# Designing a Minibinder for an LprI-like Domain

The binder covers a mostly helical surface where exposed aromatic and aliphatic side chains lie among acidic, basic and amide groups. This surface belongs to the lysozyme inhibitor LprI-like N-terminal domain-containing protein from Glaciimonas, possibly represented here by a single domain.

Target sequence: MKLIKIGLIGWDGMRKSLLGLFCLLPLISFAATEDPCVTQRNTIEMDACAQKQFDQGDARLNQSYQALLKKYAQKSTPDVPNEAITKYLITAQRAWVTFRENDCKAVYSLNEGGTIRNIAYLGCMTQHAEQRTKDFKEFDQ

Starting binder, 63 residues: MDGNYKFLKNQLEEAKKKGKDPKKIEELKKQAEEIKKKFDKSSNPSAVFKEYIKVALEIEKLK

A model of the two together, with the target as the first chain:
């Protein structure tokens, strides 16, 4: 029965110390701002801002995709099956484009009645582009 | 993507009340209808957003 007493004492001391630290942590969390486009003057300017963000993210994605295809453009060797690699990268990317469009159309539909419908759609499209770019950069790391 | 078409129609109705340039309003109404068709049928609706924003800004000039 010594374990029950030790557990209770340790737990109580830990709770008091954590309460002090917990009060400080929420102030740090308020510094996180997700979307700079929501500070624009009106809905049309918010949409234009989101469109620009998407164009830039999609351009980075396309550059990363083309660089990866170029890397594997050489003939296959027994150790590196380049023709199979590029075949499946191309097939996967075609499927991924369809996936992203439908995923983000669902996000648009969720918000269709509100002022954020377009920035929600374009933000979804941009976030997918950024993740896919990361996937390509990590493909052979 | 009916929310964007409803928005353009409402903006056109506001501009129509001002009575400015009824020929331009009719032209923008036709462009809004074309944009709706493009959103409904496009596999790449993100490309249609540039046209949408342009038309929305043109209507704003007439309000």
């Amino acid at each position: 029965m010594k374990l029950i007493k030790i557990g209770l004492i340790g737990w109580d001391g830990m709770r008091k110390s954590l309460l002090g630290l917990f009060c400080l942590l929420p102030l740090i969390s308020f510094a996180a701002t997700e979307d700079p486009c929501v500070t624009q003057r009106n809905t049309i300017e918010m949409d234009a801002c989101a469109q620009k963000q998407f164009d830039q993210g999609d351009a980075r994605l396309n550059q990363s995709y083309q660089a990866l295809l170029k890397k594997y453009a050489q003939k296959s060797t027994p150790d590196v099956p380049n023709e199979a690699i590029t075949k499946y990268l191309i097939t996967a990317q075609r499927a991924w484009v369809t996936f992203r469009e439908n995923d983000c159309k669902a996000v648009y539909s969720l918000n269709e009645g509100g002022t954020i419908r377009n920035i929600a759609y374009l933000g979804c499209m941009t976030q997918h582009a950024e993740q896919r770019t990361k996937d390509f950069k990590e493909f052979d790391q | 993507m009916d929310g964007n078409y409803k928005f353009l129609k409402n903006q056109l109705e506001e501009a129509k009340k001002k009575g400015k340039d009824p020929k331009k309003i009719e032209e923008l109404k036709k462009q809004a209808e074309e944009i709706k068709k493009k959103f409904d049928k496009s596999s790449n609706p993100s490309a249609v957003f540039k046209e949408y924003i342009k038309v929305a800004l043109e209507i704003e000039k007439l309000k």

The binder's first helix meets target I44, Y108, E112, R117 and N118, while its third runs from target K105 and Y121 to I44. Every structure here is a model, and every effect on binding is computed from such models rather than measured. Each round alters the parent sequence, the best design so far, and changes always refer to binder positions.

## Round 1: K50Y+A56L

Q: Which direction does predicted binding move with K50Y+A56L?

A: Downward. In helix 3, K50 forms a salt bridge with target D55; tyrosine substitutes a hydrogen bond and lies against target F54, D55 and D58. A56 touches target I44, but leucine finds no lasting partner. The binder also sits differently, so neither change can be blamed alone. The parent sequence stays.

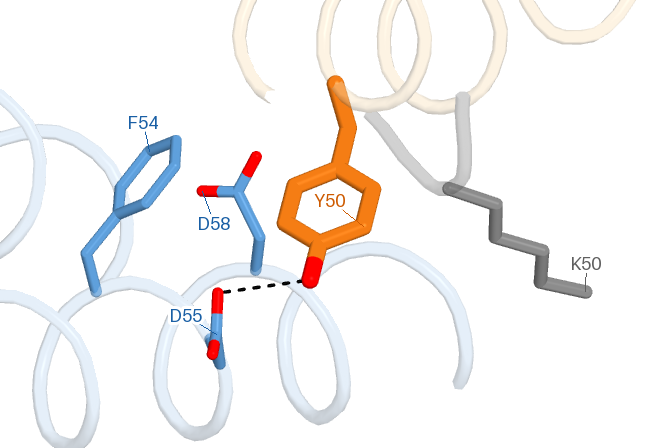
K50Y near target F54, D55 and D58, with the old binder overlaid on the new pose (old side chain gray, new orange, target residues blue). In every panel, a dashed line is a polar contact in that particular model; some don't hold up in repeat predictions, and the text doesn't count them.

## Round 2: N4L

Q: Does N4L help or hurt predicted binding?

A: It hurts badly and is dropped. N4, in helix 1, hydrogen-bonds to target Y108, R117 and N118. Leucine is similar in size, but its side chain cannot make those bonds, which may be why the variant cannot be placed reliably on the target.

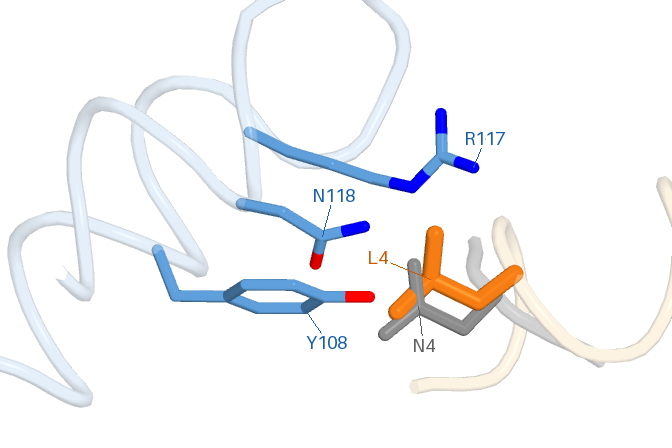
N4L overlaid on the earlier pose, beside target Y108, R117 and N118.

## Round 3: F39W

Q: Is F39W predicted to improve binding?

A: Yes, and it enters the parent sequence. F39, in helix 2, has no consistent contact with the target. Tryptophan rests against target K105 and Y121 and adds a backbone hydrogen bond with K105. Its larger ring plausibly spans a gap that phenylalanine leaves open.

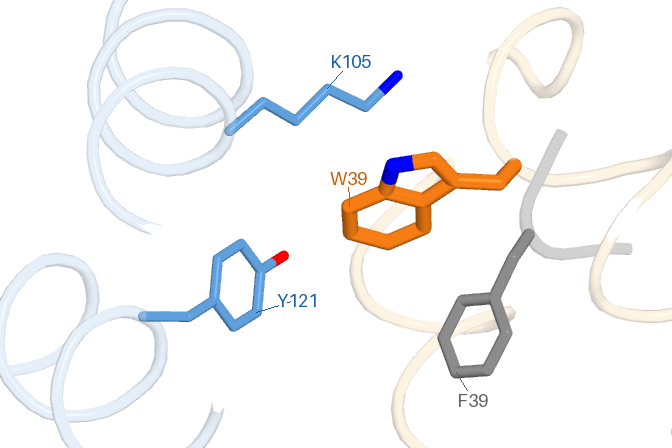
F39W with target K105 and Y121.

## Round 4: M1W+P45M

Q: Where does modelled binding go with M1W+P45M?

A: Downward, so neither is kept. W1 adds a backbone hydrogen bond with target Y108. At the start of helix 3, P45 touches target E101 and K105, and methionine extends to target Y108 and Y121. However, binder D2, G3 and N4 each lose a backbone hydrogen bond, which may outweigh the gains.

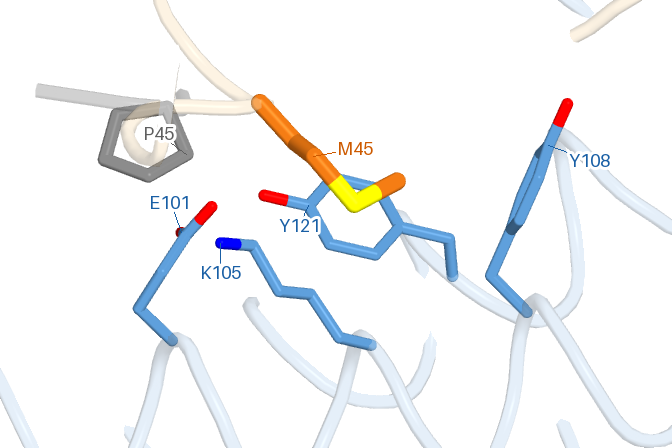
P45M with target E101, K105, Y108 and Y121.

## Round 5: F49M+E60Q

Q: Does F49M+E60Q help or hurt in the model?

A: It helps, and both helix 3 changes carry forward. Methionine keeps phenylalanine's contacts with target Y108, N118, Y121 and L122. E60 sits near target E45, acid beside acid, whereas neutral glutamine hydrogen-bonds to it and still bonds to target N42. Relieved repulsion is a plausible reason, though neither change is tested alone.

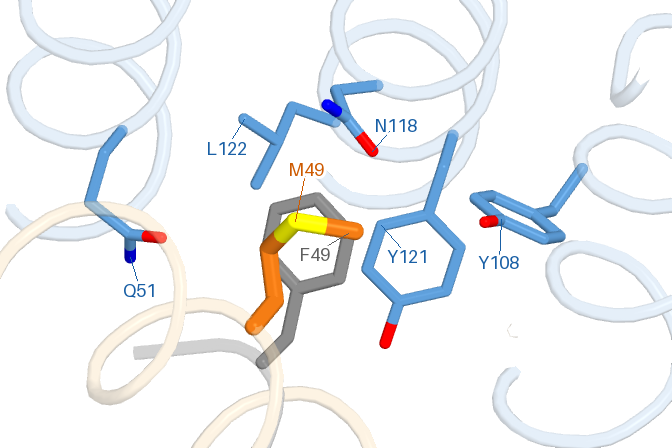
F49M among target Y108, N118, Y121 and L122.

## Round 6: Y52Q

Q: Does Y52Q improve computed binding?

A: No, it makes it far worse and is discarded. Y52, in helix 3, only grazes target D47, R117 and N118, yet with glutamine no dependable bound arrangement emerges. Those light contacts do not explain the loss; perhaps the ring supports the binder's own fold.

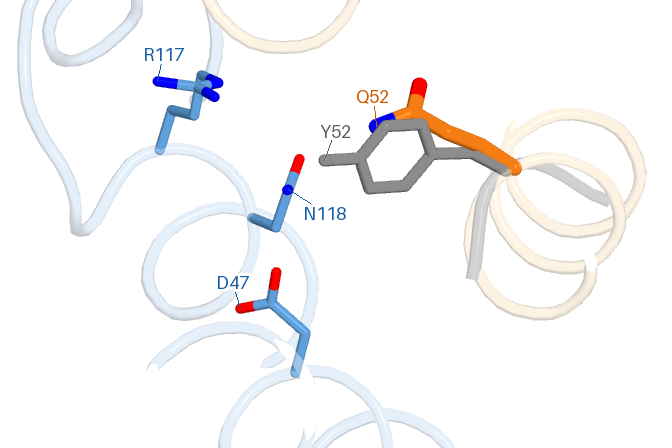
Y52Q overlaid on the earlier pose, near target D47, R117 and N118.

## Round 7: P45S+I53V

Q: Which way does predicted binding move with P45S+I53V?

A: Upward, giving a new parent sequence. Proline merely rests against target E101 and K105. Serine, with a hydroxyl and a free backbone NH, hydrogen-bonds to target E101 and Y121. Valine preserves isoleucine's contacts with target D47, A48 and Q51. The new bonds may contribute, but the gain belongs to the pair.

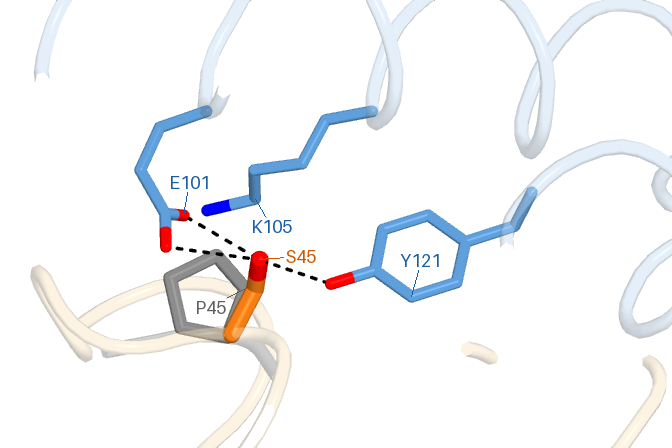
P45S with target E101, K105 and Y121.

## Round 8: S45D

Q: Is S45D expected to help or hurt?

A: It hurts in the model, so serine stays. Aspartate gains a salt bridge with target K105 but gives up serine's hydrogen bonds and brings negative charge close to target E101. The new ion pair apparently cannot cover those costs.

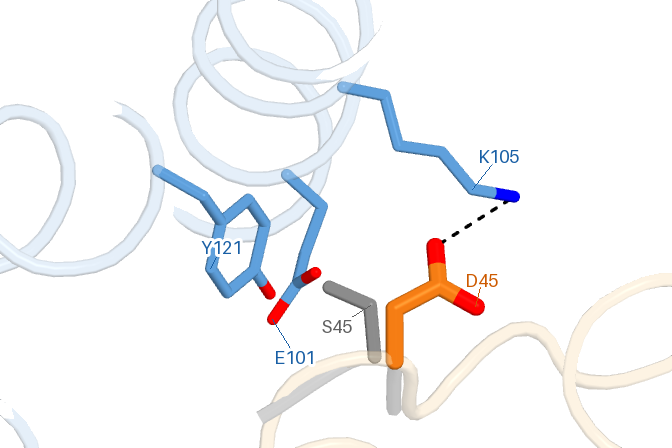
S45D with target E101, K105 and Y121.

## Round 9: D2Q

Q: Does D2Q improve predicted binding?

A: No, it is roughly neutral, and D2 remains. At the start of helix 1, glutamine removes a like charge near target E112 and keeps the backbone hydrogen bond there, while binder N4 loses its bond to target Y108. Either the repulsion matters little or the effects cancel.

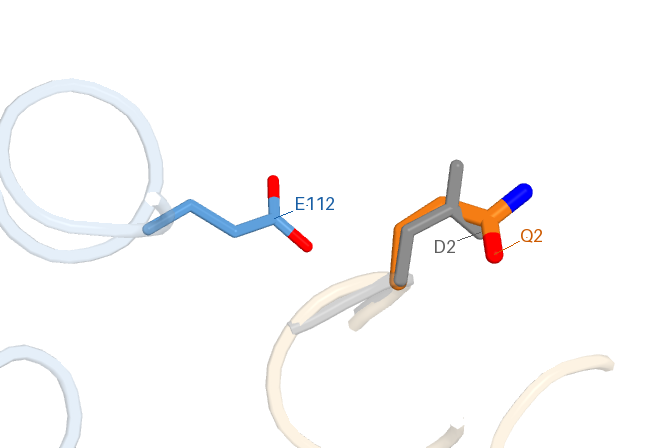
D2Q beside target E112.

## Round 10: W39S+M49N

Q: Which direction does computed binding take with W39S+M49N?

A: Sharply downward, and the parent sequence stands. Serine loses the hold that W39 has on target K105, Y108 and Y121. Asparagine hydrogen-bonds to target Q51 but, of methionine's partners, retains only Y121. Together they probably strip too much nonpolar cover from the target's tyrosines.

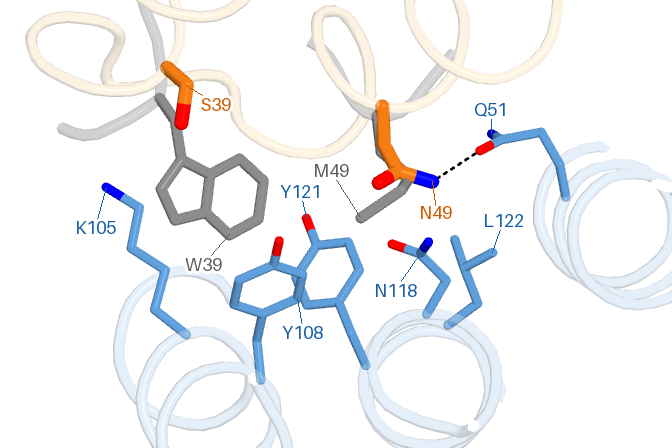
W39S+M49N with target Q51, K105, Y108, Y121 and L122.

## Round 11: N4H

Q: Does N4H help or hurt modelled binding?

A: It hurts greatly and is not kept. Histidine touches target R117 and N118 without reproducing asparagine's hydrogen bonds, and binder D2 and G3 lose their backbone bonds with target E112. Polarity alone seems insufficient; the site appears to need asparagine's geometry.

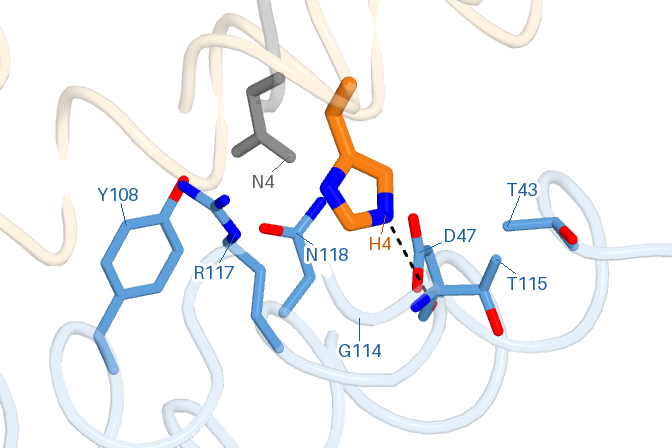
N4H with target residues including Y108, R117 and N118.

## Round 12: K50R

Q: Does K50R strengthen predicted binding?

A: No, it leaves it about the same, so lysine stays. Arginine preserves the salt bridge with target D55 and the contact with target Q51, adding a backbone hydrogen bond to the latter. Either long, positive side chain seems to serve.

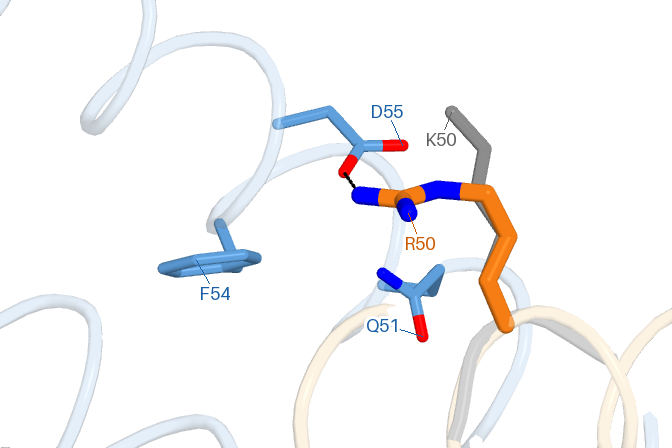
K50R with target Q51, F54 and D55.

## Round 13: N4M+M49Y

Q: Where does predicted binding move with N4M+M49Y?

A: Far downward, and both are dropped. M4 touches target Y108 and N118 but lacks asparagine's side-chain hydrogen bonds. Y49 loses methionine's contact with target Y108 while bonding to target D47 and the backbone of N118 and I119. Earlier rounds make position 4 a suspect, leaving tyrosine's own effect unknown.

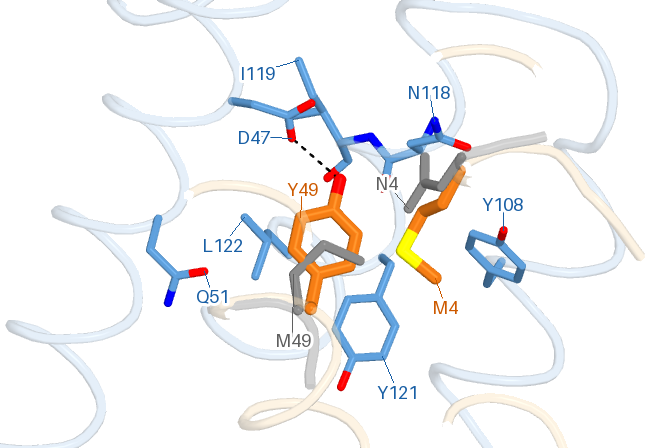
N4M+M49Y with target D47, Y108, N118, I119 and Y121.

## Round 14: Y52F+Q60R

Q: Does Y52F+Q60R help or hurt computed binding?

A: It hurts severely, so the parent sequence holds. Phenylalanine lacks tyrosine's hydroxyl and its faint contact with target R117. Arginine forms a salt bridge with target E45 but forfeits glutamine's hydrogen bonds to target N42 and E45 and its contact with I44. Either change could be responsible.

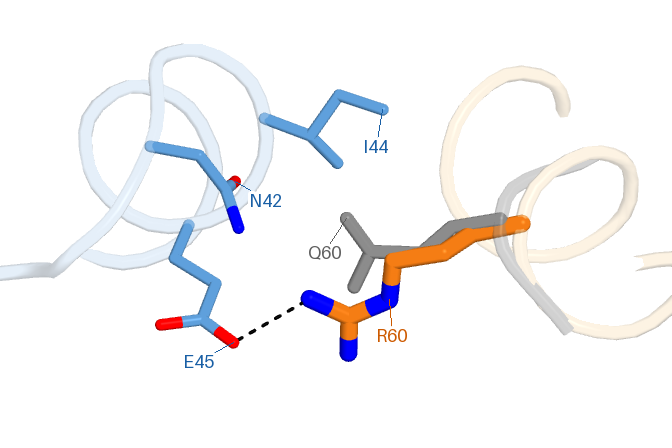
Q60R with target N42, I44 and E45.

## Round 15: N44Y+K50H

Q: Does N44Y+K50H improve binding in the model?

A: No, it makes it worse, and neither is retained. Binder position 44, in a loop, only brushes target E101 with either side chain. Histidine still touches target Q51 but loses lysine's salt bridge with target D55, the likelier cost of the pair.

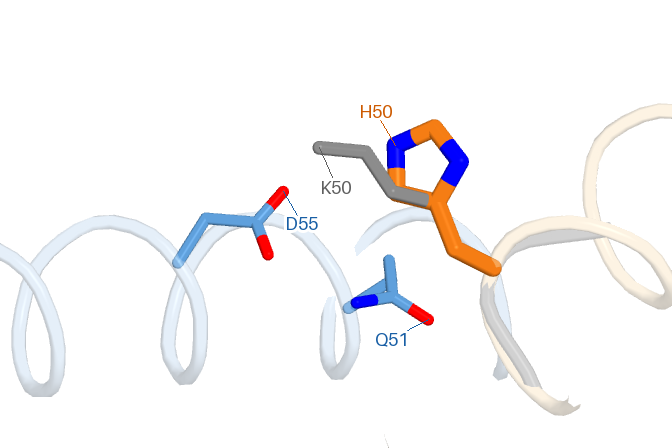
K50H with target Q51 and D55.

## Round 16: M49N+K50Q

Q: Which way does modelled binding shift with M49N+K50Q?

A: Downward, leaving the parent sequence intact. Asparagine again bonds to target Q51 and abandons target Y108, N118 and L122. Glutamine turns the salt bridge with target D55 into a hydrogen bond. These polar contacts seem a poor trade for packing and charge.

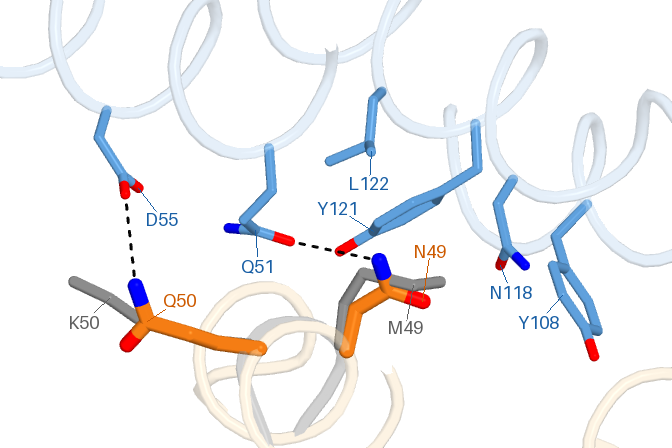
M49N+K50Q with target Q51, D55, Y108, Y121 and L122.

## Round 17: N4L

Q: On the current parent sequence, does N4L help or hurt predicted binding?

A: It hurts badly again and is rejected. Leucine does lie against target Y108 this time, but the hydrogen bonds to target Y108, R117 and N118 vanish, as does binder G3's backbone bond with target E112. Gains elsewhere apparently cannot compensate.

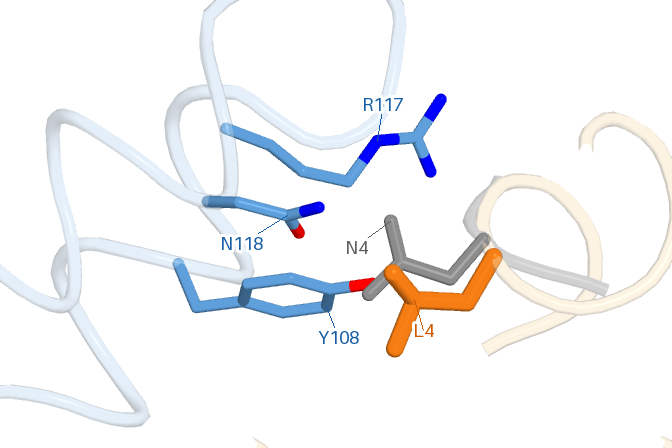
N4L with target Y108, R117 and N118.

## The final design: F39W+P45S+F49M+I53V+E60Q

The best design is the parent sequence from round 7. It is predicted to bind far better than the start, and its interface is modelled with confidence.

Final sequence: MDGNYKFLKNQLEEAKKKGKDPKKIEELKKQAEEIKKKWDKSSNSSAVMKEYVKVALEIQKLK

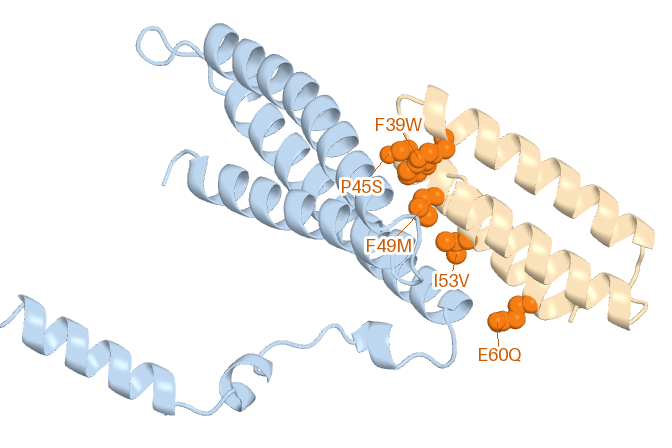
The final complex, with the target pale blue, the binder pale orange and side chains that differ from the start as orange spheres.

## What this target wants

The predictions favor asparagine at binder position 4, hydrogen-bonded to target Y108, R117 and N118. Around target Y108 and Y121 they favor substantial nonpolar side chains: tryptophan at 39 and, in the best design, methionine at 49. Binder F7, A56 and L57 cover target I44, with V53 against target A48.

Each target acid appears to prefer its own partner: a small hydrogen-bond donor at binder 45 for E101, lysine or arginine at 50 for D55, and a neutral amide at 60 for E45. The preferences at 49, 53 and 60, and the need for charge at 50, rest on paired changes.

The predictions also favor keeping binder Y52, despite its light contacts. They argue against replacing N4, putting an acid at 45, or trading the packing at 39 and 49 for small polar side chains.